The binder covers a mixed surface on a PAS domain-containing protein from unclassified Candidatus Riflebacteria. A helix and the neighbouring strands present hydrophobic side chains among charged ones, and a largely polar helix near the C-terminus extends the site.

The target sequence is: MNNSQLAALAGSMDLLKKIHETTQDVYWAIDKTGFFVFVSASVYQQRGYTPEEVMAMPALNSIYEADRSCAEEIFARGLAIIDKGLTRLPAGHVCLRQSHKNGGYVWTDVVSEFFFDEDREFMFVLGMSRNIDALVAAEQEIVRLREELQQKQI

The binder is a nanobody (VHH) that starts as: QVQLQESGGGLVQAGGSLRLSCAASRSTNHFNRVNWYRQPPGMQRELVATIDYRSKTNYADSVKGRFTISRDRARNTVYLQMNSLKPEDTGVYYCNAKDKLFFSPDEDDYWGQGTQVTVSS

Folding the sequences together gives this model.
């Protein structure tokens, strides 16, 4: 391997790190008790909490109050399907507001998957939360512009 | 249970515009897709426009460039802006929402009651 190949590899690793930092995706796992057993450090940049703060509270407290019933329903439906003895389940997607330490919220796209032990018993939910505030802001701007255009039509 | 309520239909001259709204009775943040269908007089219901949970849109060829689907997540509402209306756009417009449950092989399928759109020549 020559010095040019080593430089190219190092550049690719730096790009991947920069992309990860730019996306600010949060990786997490929730166990049967409803608490996070792992939260990536990126949660600080995303929602203002440290991993320790998030792990010390029920995972439901990370969901903005208005969206908590939606999150509870989704989780309960997932558990009900698991009780039917299915061995593989597809990953789930949902858009939810998650609480920010400043009292506000962040719109997130949440992807999650249930994991099982060797005896097919539920172990934890592994997930990723992506900030979609920019997407939601764009959606709101489209609505606003269309309302403005309709008011100007004769 | 989710109830969908359409509004904004009516009588309009050809070339005119209407905006349909589909308001949901509870949070729809996890709906995989929201669709607009229409049923022309004496014909089968046909898909007009789709918006998925990430707001990616698709349109029937007959309405591309004239119709736009959009959403307001905070109001639990999906819109269909219909411009340059033609008499063949006449029909009952239905809102349909697909709620793909986490880890479920089934989708919950919700329909509104419909709103009449009539385009006079």
């Amino acid at each position: 391997m020559n010095n040019s190949q080593l430089a190219a590899l190092a550049g690719s690793m730096d790009l991947l790190k920069k992309i990860h930092e730019t996306t600010q995706d949060v990786y997490w796992a929730i166990d049967k008790t409803g608490f996070f057993v792992f939260v990536s450090a990126s949660v600080y940049q995303q929602r203002g909490y440290t991993p320790e703060e998030v792990m010390a509270m029920p995972a439901l407290n990370s969901i903005y109050e208005a969206d908590r019933s939606c999150a509870e329903e989704i989780f309960a439906r997932g558990l009900a399907i698991i009780d039917k003895g299915l061995t593989r389940l597809p990953a789930g997607h949902v858009c939810l507001r998650q609480s920010h330490k400043n009292g506000g919220y962040v719109w997130t796209d949440v992807v999650s998957e249930f994991f099982f032990d060797e005896d097919r018993e539920f172990m934890f939910v592994l997930g990723m939360s992506r900030n979609i505030d920019a997407l939601v802001a764009a959606e709101q701007e489209i609505v606003r512009l269309r309302e403005e255009l309709q008011q100007k039509q004769i | 249970q989710v109830q969908l309520q359409e509004s904004g239909g009516g009588l309009v001259q050809a070339g005119g515009s209407l905006r349909l709204s589909c308001a949901a009775s509870r949070s729809t943040n996890h709906f995989n897709r929201v669709n607009w269908y229409r049923q022309p007089p004496g014909m089968q219901r046909e898909l007009v426009a789709t918006i998925d949970y990430r707001s990616k849109t698709n349109y029937a060829d007959s309405v591309k460039g004239r119709f736009t689907i959009s959403r307001d997540r905070a109001r639990n509402t999906v819109y269909l802006q219909m411009n340059s209306l033609k008499p063949e756009d006449t029909g009952v417009y239905y809102c349909n929402a697909k709620d793909k449950l986490f880890f479920s092989p089934d989708e919950d399928d919700y329909w509104g009651q419909g709103t009449q759109v009539t385009v006079s020549s």

All structures and effects on binding described here come from computer models of the complex, with nothing measured. Residues are numbered sequentially along each chain, without an antibody scheme. Each round changes the working design, the best binder so far, and is judged against it.

## Round 1: N29D

N29D puts a negative charge in CDR1. The starting design cannot be placed reliably on the target, so the contacts of its Asn29 are unknown. The variant scores below the start and is dropped. Its placement is also uncertain, leaving no structural explanation.

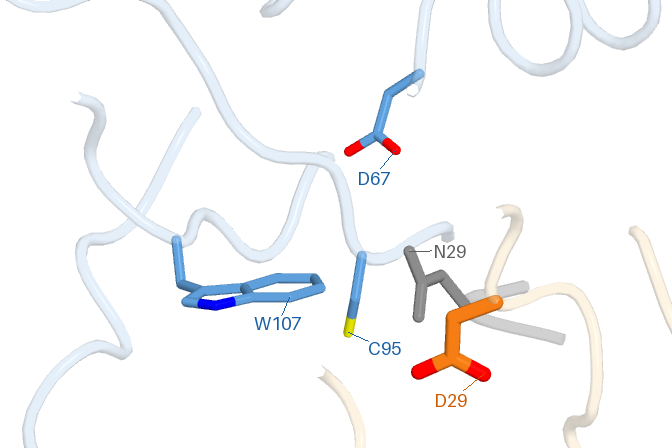
N29D near target Asp67, Cys95 and Trp107, with the old side chain gray, the new one orange and target residues blue. The close-ups each come from a single predicted structure, whose polar contacts are dashed; the text goes by what most predictions agree on, which may be fewer bonds.

## Round 2: S55G and F102L

S55G removes a CDR2 side chain and F102L removes a CDR3 aromatic ring, neither with known partners at this stage. Predicted affinity falls, and the start remains the working design. No dependable binding mode emerges, and the two effects cannot be separated.

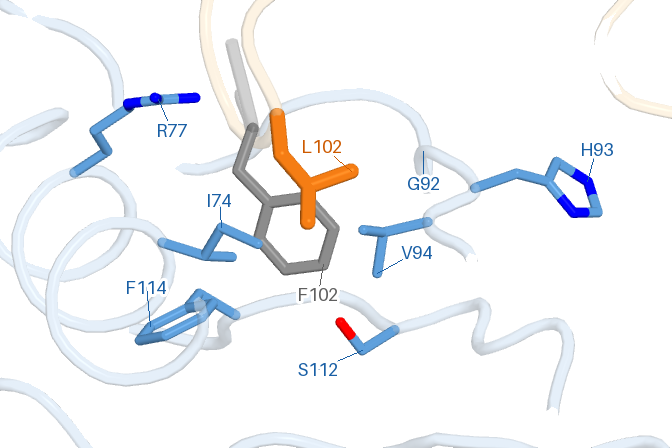
F102L among target residues including Ile74, Arg77, Val94 and Phe114.

## Round 3: Y53W

Y53W enlarges an aromatic CDR2 residue whose contacts are likewise unresolved. The modelled interface improves greatly, and the variant becomes the working design. The binder now has a defined position, with its Trp53 against target His93 and Asp109. The broad indole probably covers this strand surface better than tyrosine can.

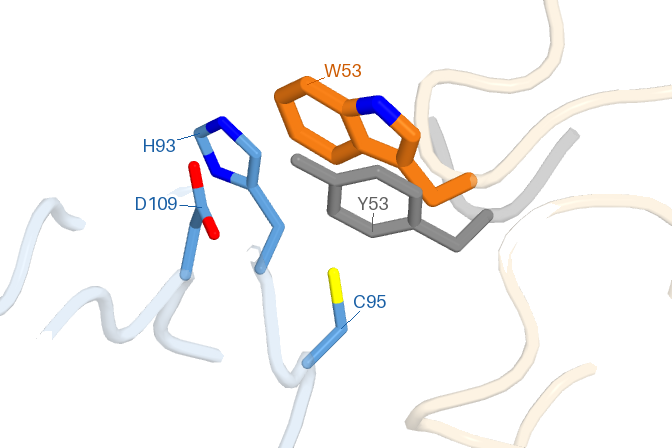
Y53W beside target His93, Cys95 and Asp109.

## Round 4: L101P

L101P alters CDR3, where Leu101 rests against target Ile74, Ala91, Gly92 and Val94 and shares a main-chain hydrogen bond with Gly92. Predicted affinity falls sharply, so leucine stays. The variant has no reliable placement. Proline lacks an amide hydrogen and restricts the backbone, which may disrupt both the bond and the hydrophobic fit.

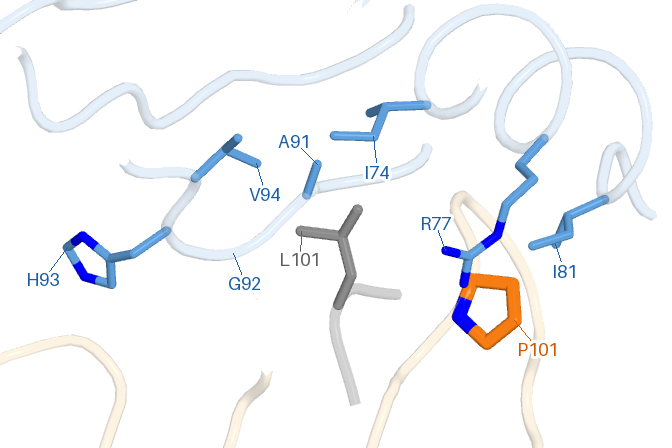
L101P overlaid on the earlier design's pose, near target Ile74, Ala91, Gly92 and Val94.

## Round 5: F103I and P105H

F103I and P105H both lie in CDR3, where Phe103 contacts target Gly92 and Pro105 has no consistent partner. The pair scores above the working design and is carried forward. Binder His105 meets target Ile81 and hydrogen-bonds to Asp83, while binder Ile103 only grazes target Pro90 and binder Leu101 loses target Val94. The histidine contacts are a plausible source of the gain, but neither change is tested alone.

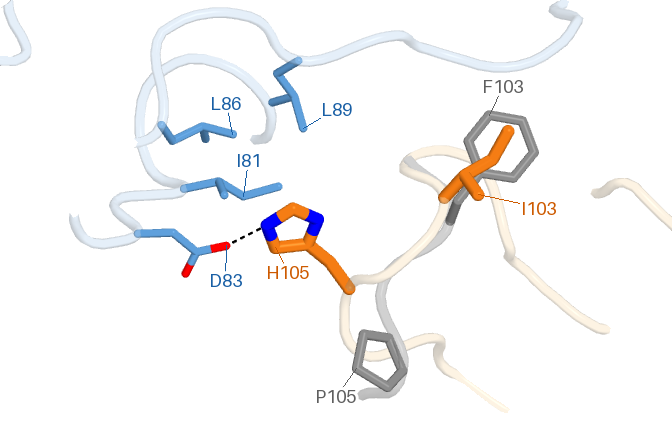
P105H and F103I near target Ile81, Asp83, Leu86 and Leu89, with the old binder overlaid on the new pose.

## Round 6: S55G

S55G is now made alone, removing a CDR2 serine that touches and hydrogen-bonds to target Glu139. The modelled interface deteriorates severely, and serine is retained. Glycine hardly reaches Glu139, and binder framework Arg71 exchanges its packing against that glutamate for a salt bridge. The new charge pair apparently cannot replace the serine's well-placed hydroxyl.

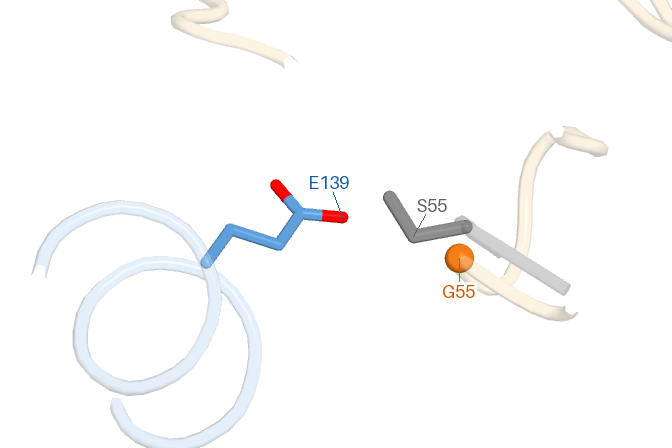
S55G next to target Glu139.

## Round 7: R26V and F102L

R26V removes a CDR1 salt bridge to target Glu73. F102L replaces a CDR3 ring nestled among target Arg77, Gly78, Ile81, Leu89, Ala91 and Phe114. The variant scores far below the working design and is discarded. Its position on the target becomes uncertain; losing the charge pair, the ring's packing or both could be responsible.

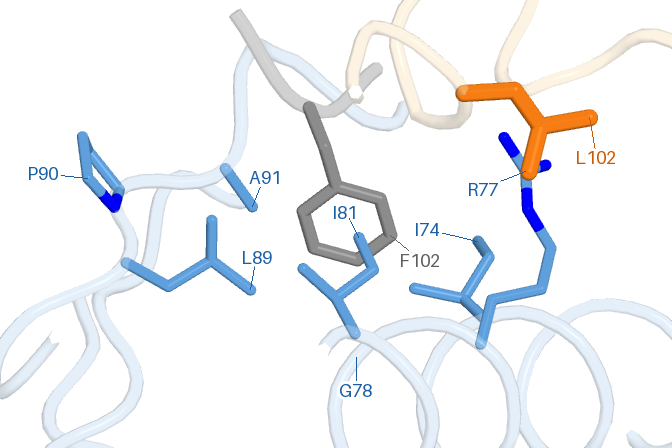
F102L overlaid on the earlier design's pose, near target Arg77, Gly78, Ile81, Leu89 and Ala91.

## Round 8: R54H

R54H replaces a CDR2 arginine that only brushes target Leu135. Predicted affinity is essentially unchanged, and the change is not adopted. Binder His54 lies against Leu135 and binder Leu101 regains target Val94, but framework Gln81 loses its hydrogen bond to target Gln150. These shifts may offset one another.

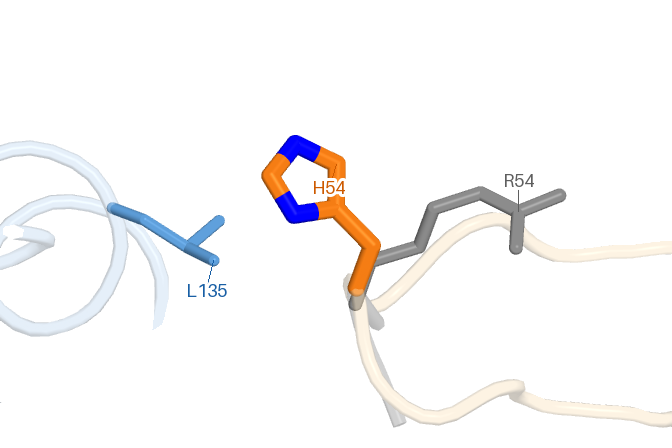
R54H beside target Leu135.

## Round 9: R54N

R54N puts a small amide in place of the same arginine, with its marginal contact to target Leu135. The variant scores about level with the working design, which stands. Asparagine also just skims Leu135, suggesting that the arginine's length and charge contribute little.

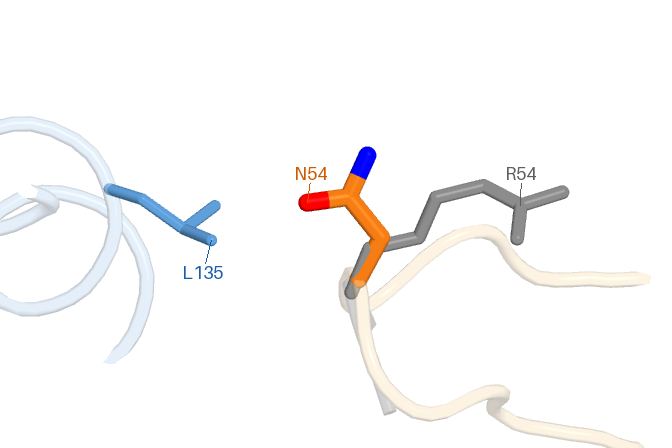
R54N beside target Leu135.

## Round 10: R33Y and R54H

R33Y replaces a CDR1 arginine with no persistent target contact, while R54H revisits the one at the edge of target Leu135. Predicted affinity rises, and both changes are kept. Binder His54 again meets Leu135, and binder Tyr33 lightly touches target His93. Elsewhere, binder Arg19 reaches target Glu147, binder Ser27 hydrogen-bonds to target Asp67, and binder Asn29 leaves target Cys95 for Ile74. Since R54H alone is neutral, Tyr33 appears to make the difference, perhaps by reshaping CDR1, though it may depend on His54.

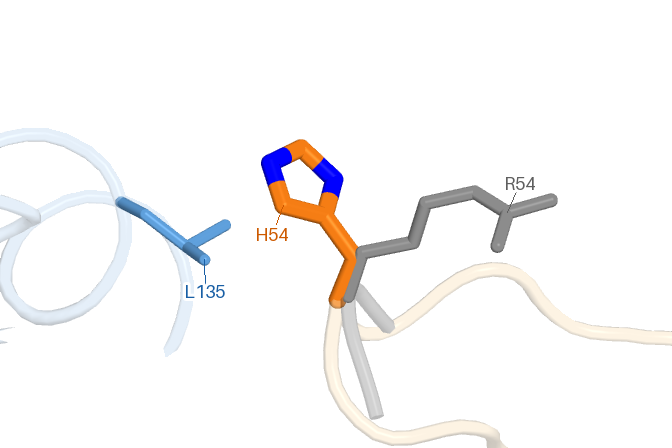
R54H, one of this round's changes, with target Leu135.

## Round 11: W53L and H54W

W53L and H54W move the tryptophan one step along CDR2. Beforehand, Trp53 contacts target His93 and Asp109, and His54 contacts target Leu135. The modelled interface deteriorates, and neither change is kept. Binder Leu53 touches target His93 and Cys95, while binder Trp54 meets His93 and Leu135 and hydrogen-bonds to Asp109. The contact shifts seen elsewhere in round 10 largely reverse, so the relocated ring may seat the binder less favorably.

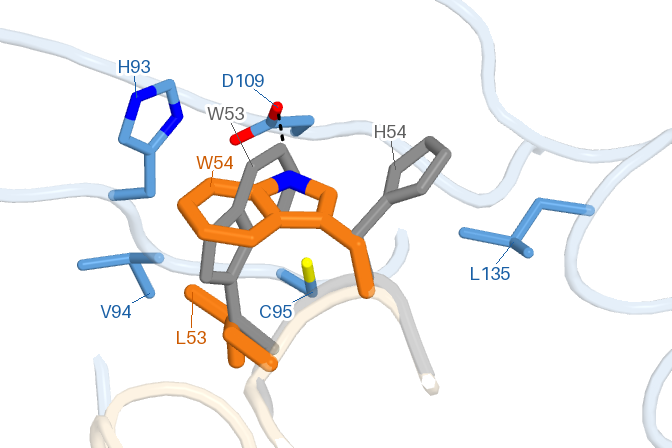
W53L and H54W with target His93, Val94, Cys95, Asp109 and Leu135.

## Round 12: L101Y and H105N

L101Y enlarges the CDR3 leucine that contacts target Ile74, Ala91 and Gly92, and H105N shrinks the residue lying on target Ile81. Predicted affinity falls steeply, leaving the working design in place. Binder Tyr101 reaches target Val94 and Phe114 and hydrogen-bonds to Ser112, but loses the main-chain bond to Gly92. Binder Asn105 has no stable partner, and binder Phe102 loses target Ala91. The bulkier tyrosine may displace the loop, although removing the histidine could also matter.

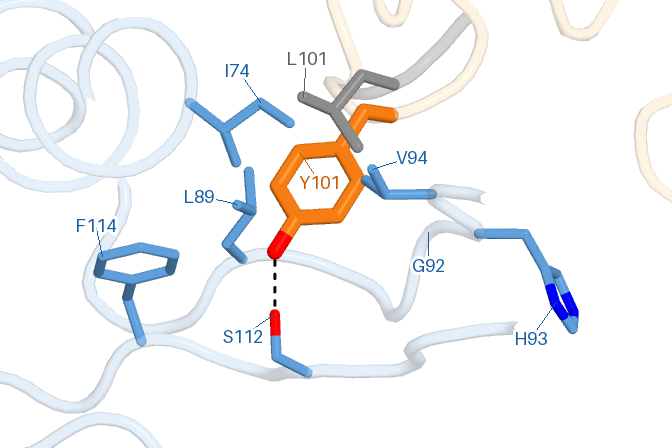
L101Y among target Ile74, Gly92, Val94, Ser112 and Phe114.

## Round 13: D106S

D106S removes a CDR3 aspartate that forms a salt bridge with target Arg77. The variant scores above the working design and replaces it. Serine scarcely contacts Arg77, but binder Asn32 and Trp53 gain target Cys95 and binder Phe102 gains target Pro90, while some other contacts lapse. Binder Asp99 and Glu107 pair with Arg77 in this variant, so the aspartate may have been redundant, and its removal may let the loop settle.

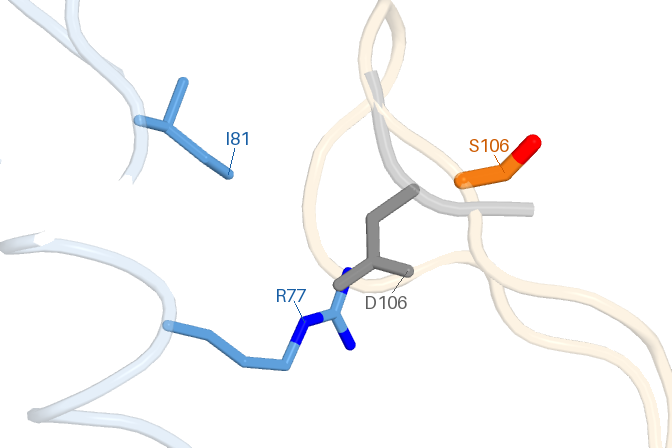
D106S near target Arg77 and Ile81.

## Round 14: F102Y

F102Y adds a hydroxyl to the CDR3 ring enclosed by target Arg77, Gly78, Ile81, Leu89, Pro90, Ala91 and Phe114. Predicted affinity falls, and phenylalanine stays. Tyrosine hydrogen-bonds to the backbone of target Ile74 but loses Ile81, Pro90, Ala91 and Phe114. Accommodating a polar group probably draws the ring away from its hydrophobic partners.

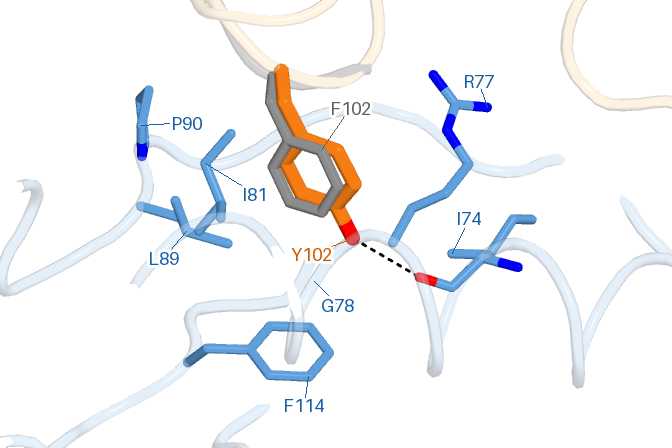
F102Y among target Ile74, Arg77, Gly78, Ile81, Leu89, Pro90 and Phe114.

## Round 15: W53Y and L101P

W53Y shrinks the CDR2 ring lying on target His93, Cys95 and Asp109. L101P replaces the CDR3 leucine that touches target Ile74 and bonds to Gly92. The modelled interface deteriorates drastically, and the pair is rejected. The binder can no longer be placed with confidence, consistent with rounds 3 and 4, which separately favor tryptophan and leucine.

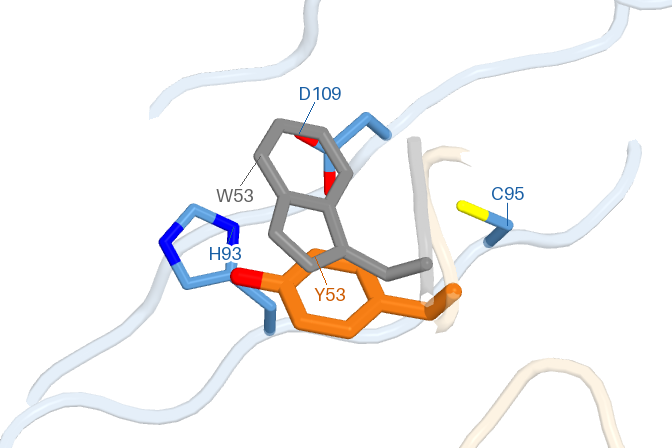
W53Y beside target His93, Cys95 and Asp109.

## The resulting design

The best design comes from round 13 and carries R33Y, Y53W, R54H, F103I, P105H and D106S. It scores far above the start and has a confidently predicted interface.

Its sequence is: QVQLQESGGGLVQAGGSLRLSCAASRSTNHFNYVNWYRQPPGMQRELVATIDWHSKTNYADSVKGRFTISRDRARNTVYLQMNSLKPEDTGVYYCNAKDKLFISHSEDDYWGQGTQVTVSS

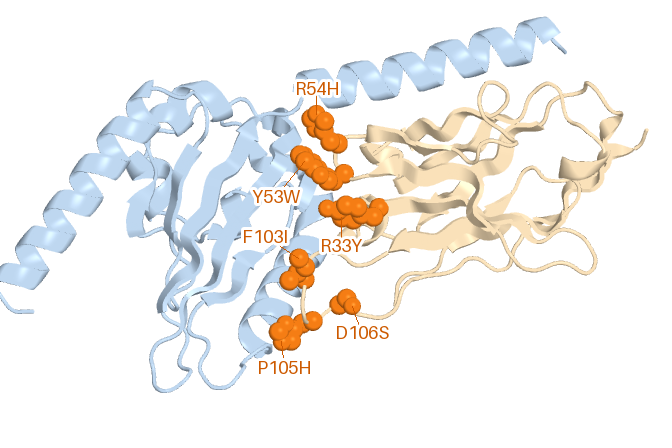
The whole final complex, with the target pale blue, the binder pale orange and side chains that differ from the start as orange spheres.

The predictions favor a binder built around three hydrophobic side chains: tryptophan at 53 over target His93, Cys95 and Asp109; leucine at 101 against target Ile74, its backbone bonded to Gly92; and phenylalanine at 102 in the pocket lined by target Ile81, Leu89 and Phe114. They also strongly favor serine over glycine at 55, facing target Glu139.

Polar contacts surround this core. Binder Arg26 pairs with target Glu73, binder Asp99 and Glu107 with target Arg77, and framework Arg19 and Arg73 with target Glu147 and Glu139, though none is tested alone. On the binder, His105 is favored together with Ile103, and Tyr33 in the presence of His54. Position 54 tolerates arginine, histidine or asparagine, and serine is preferred to aspartate at 106.

The models argue against proline at 101, tyrosine at 53 or 102, and moving the tryptophan from 53 to 54. In these variants, a new hydrogen bond or salt bridge does not make up for disturbing the core contacts.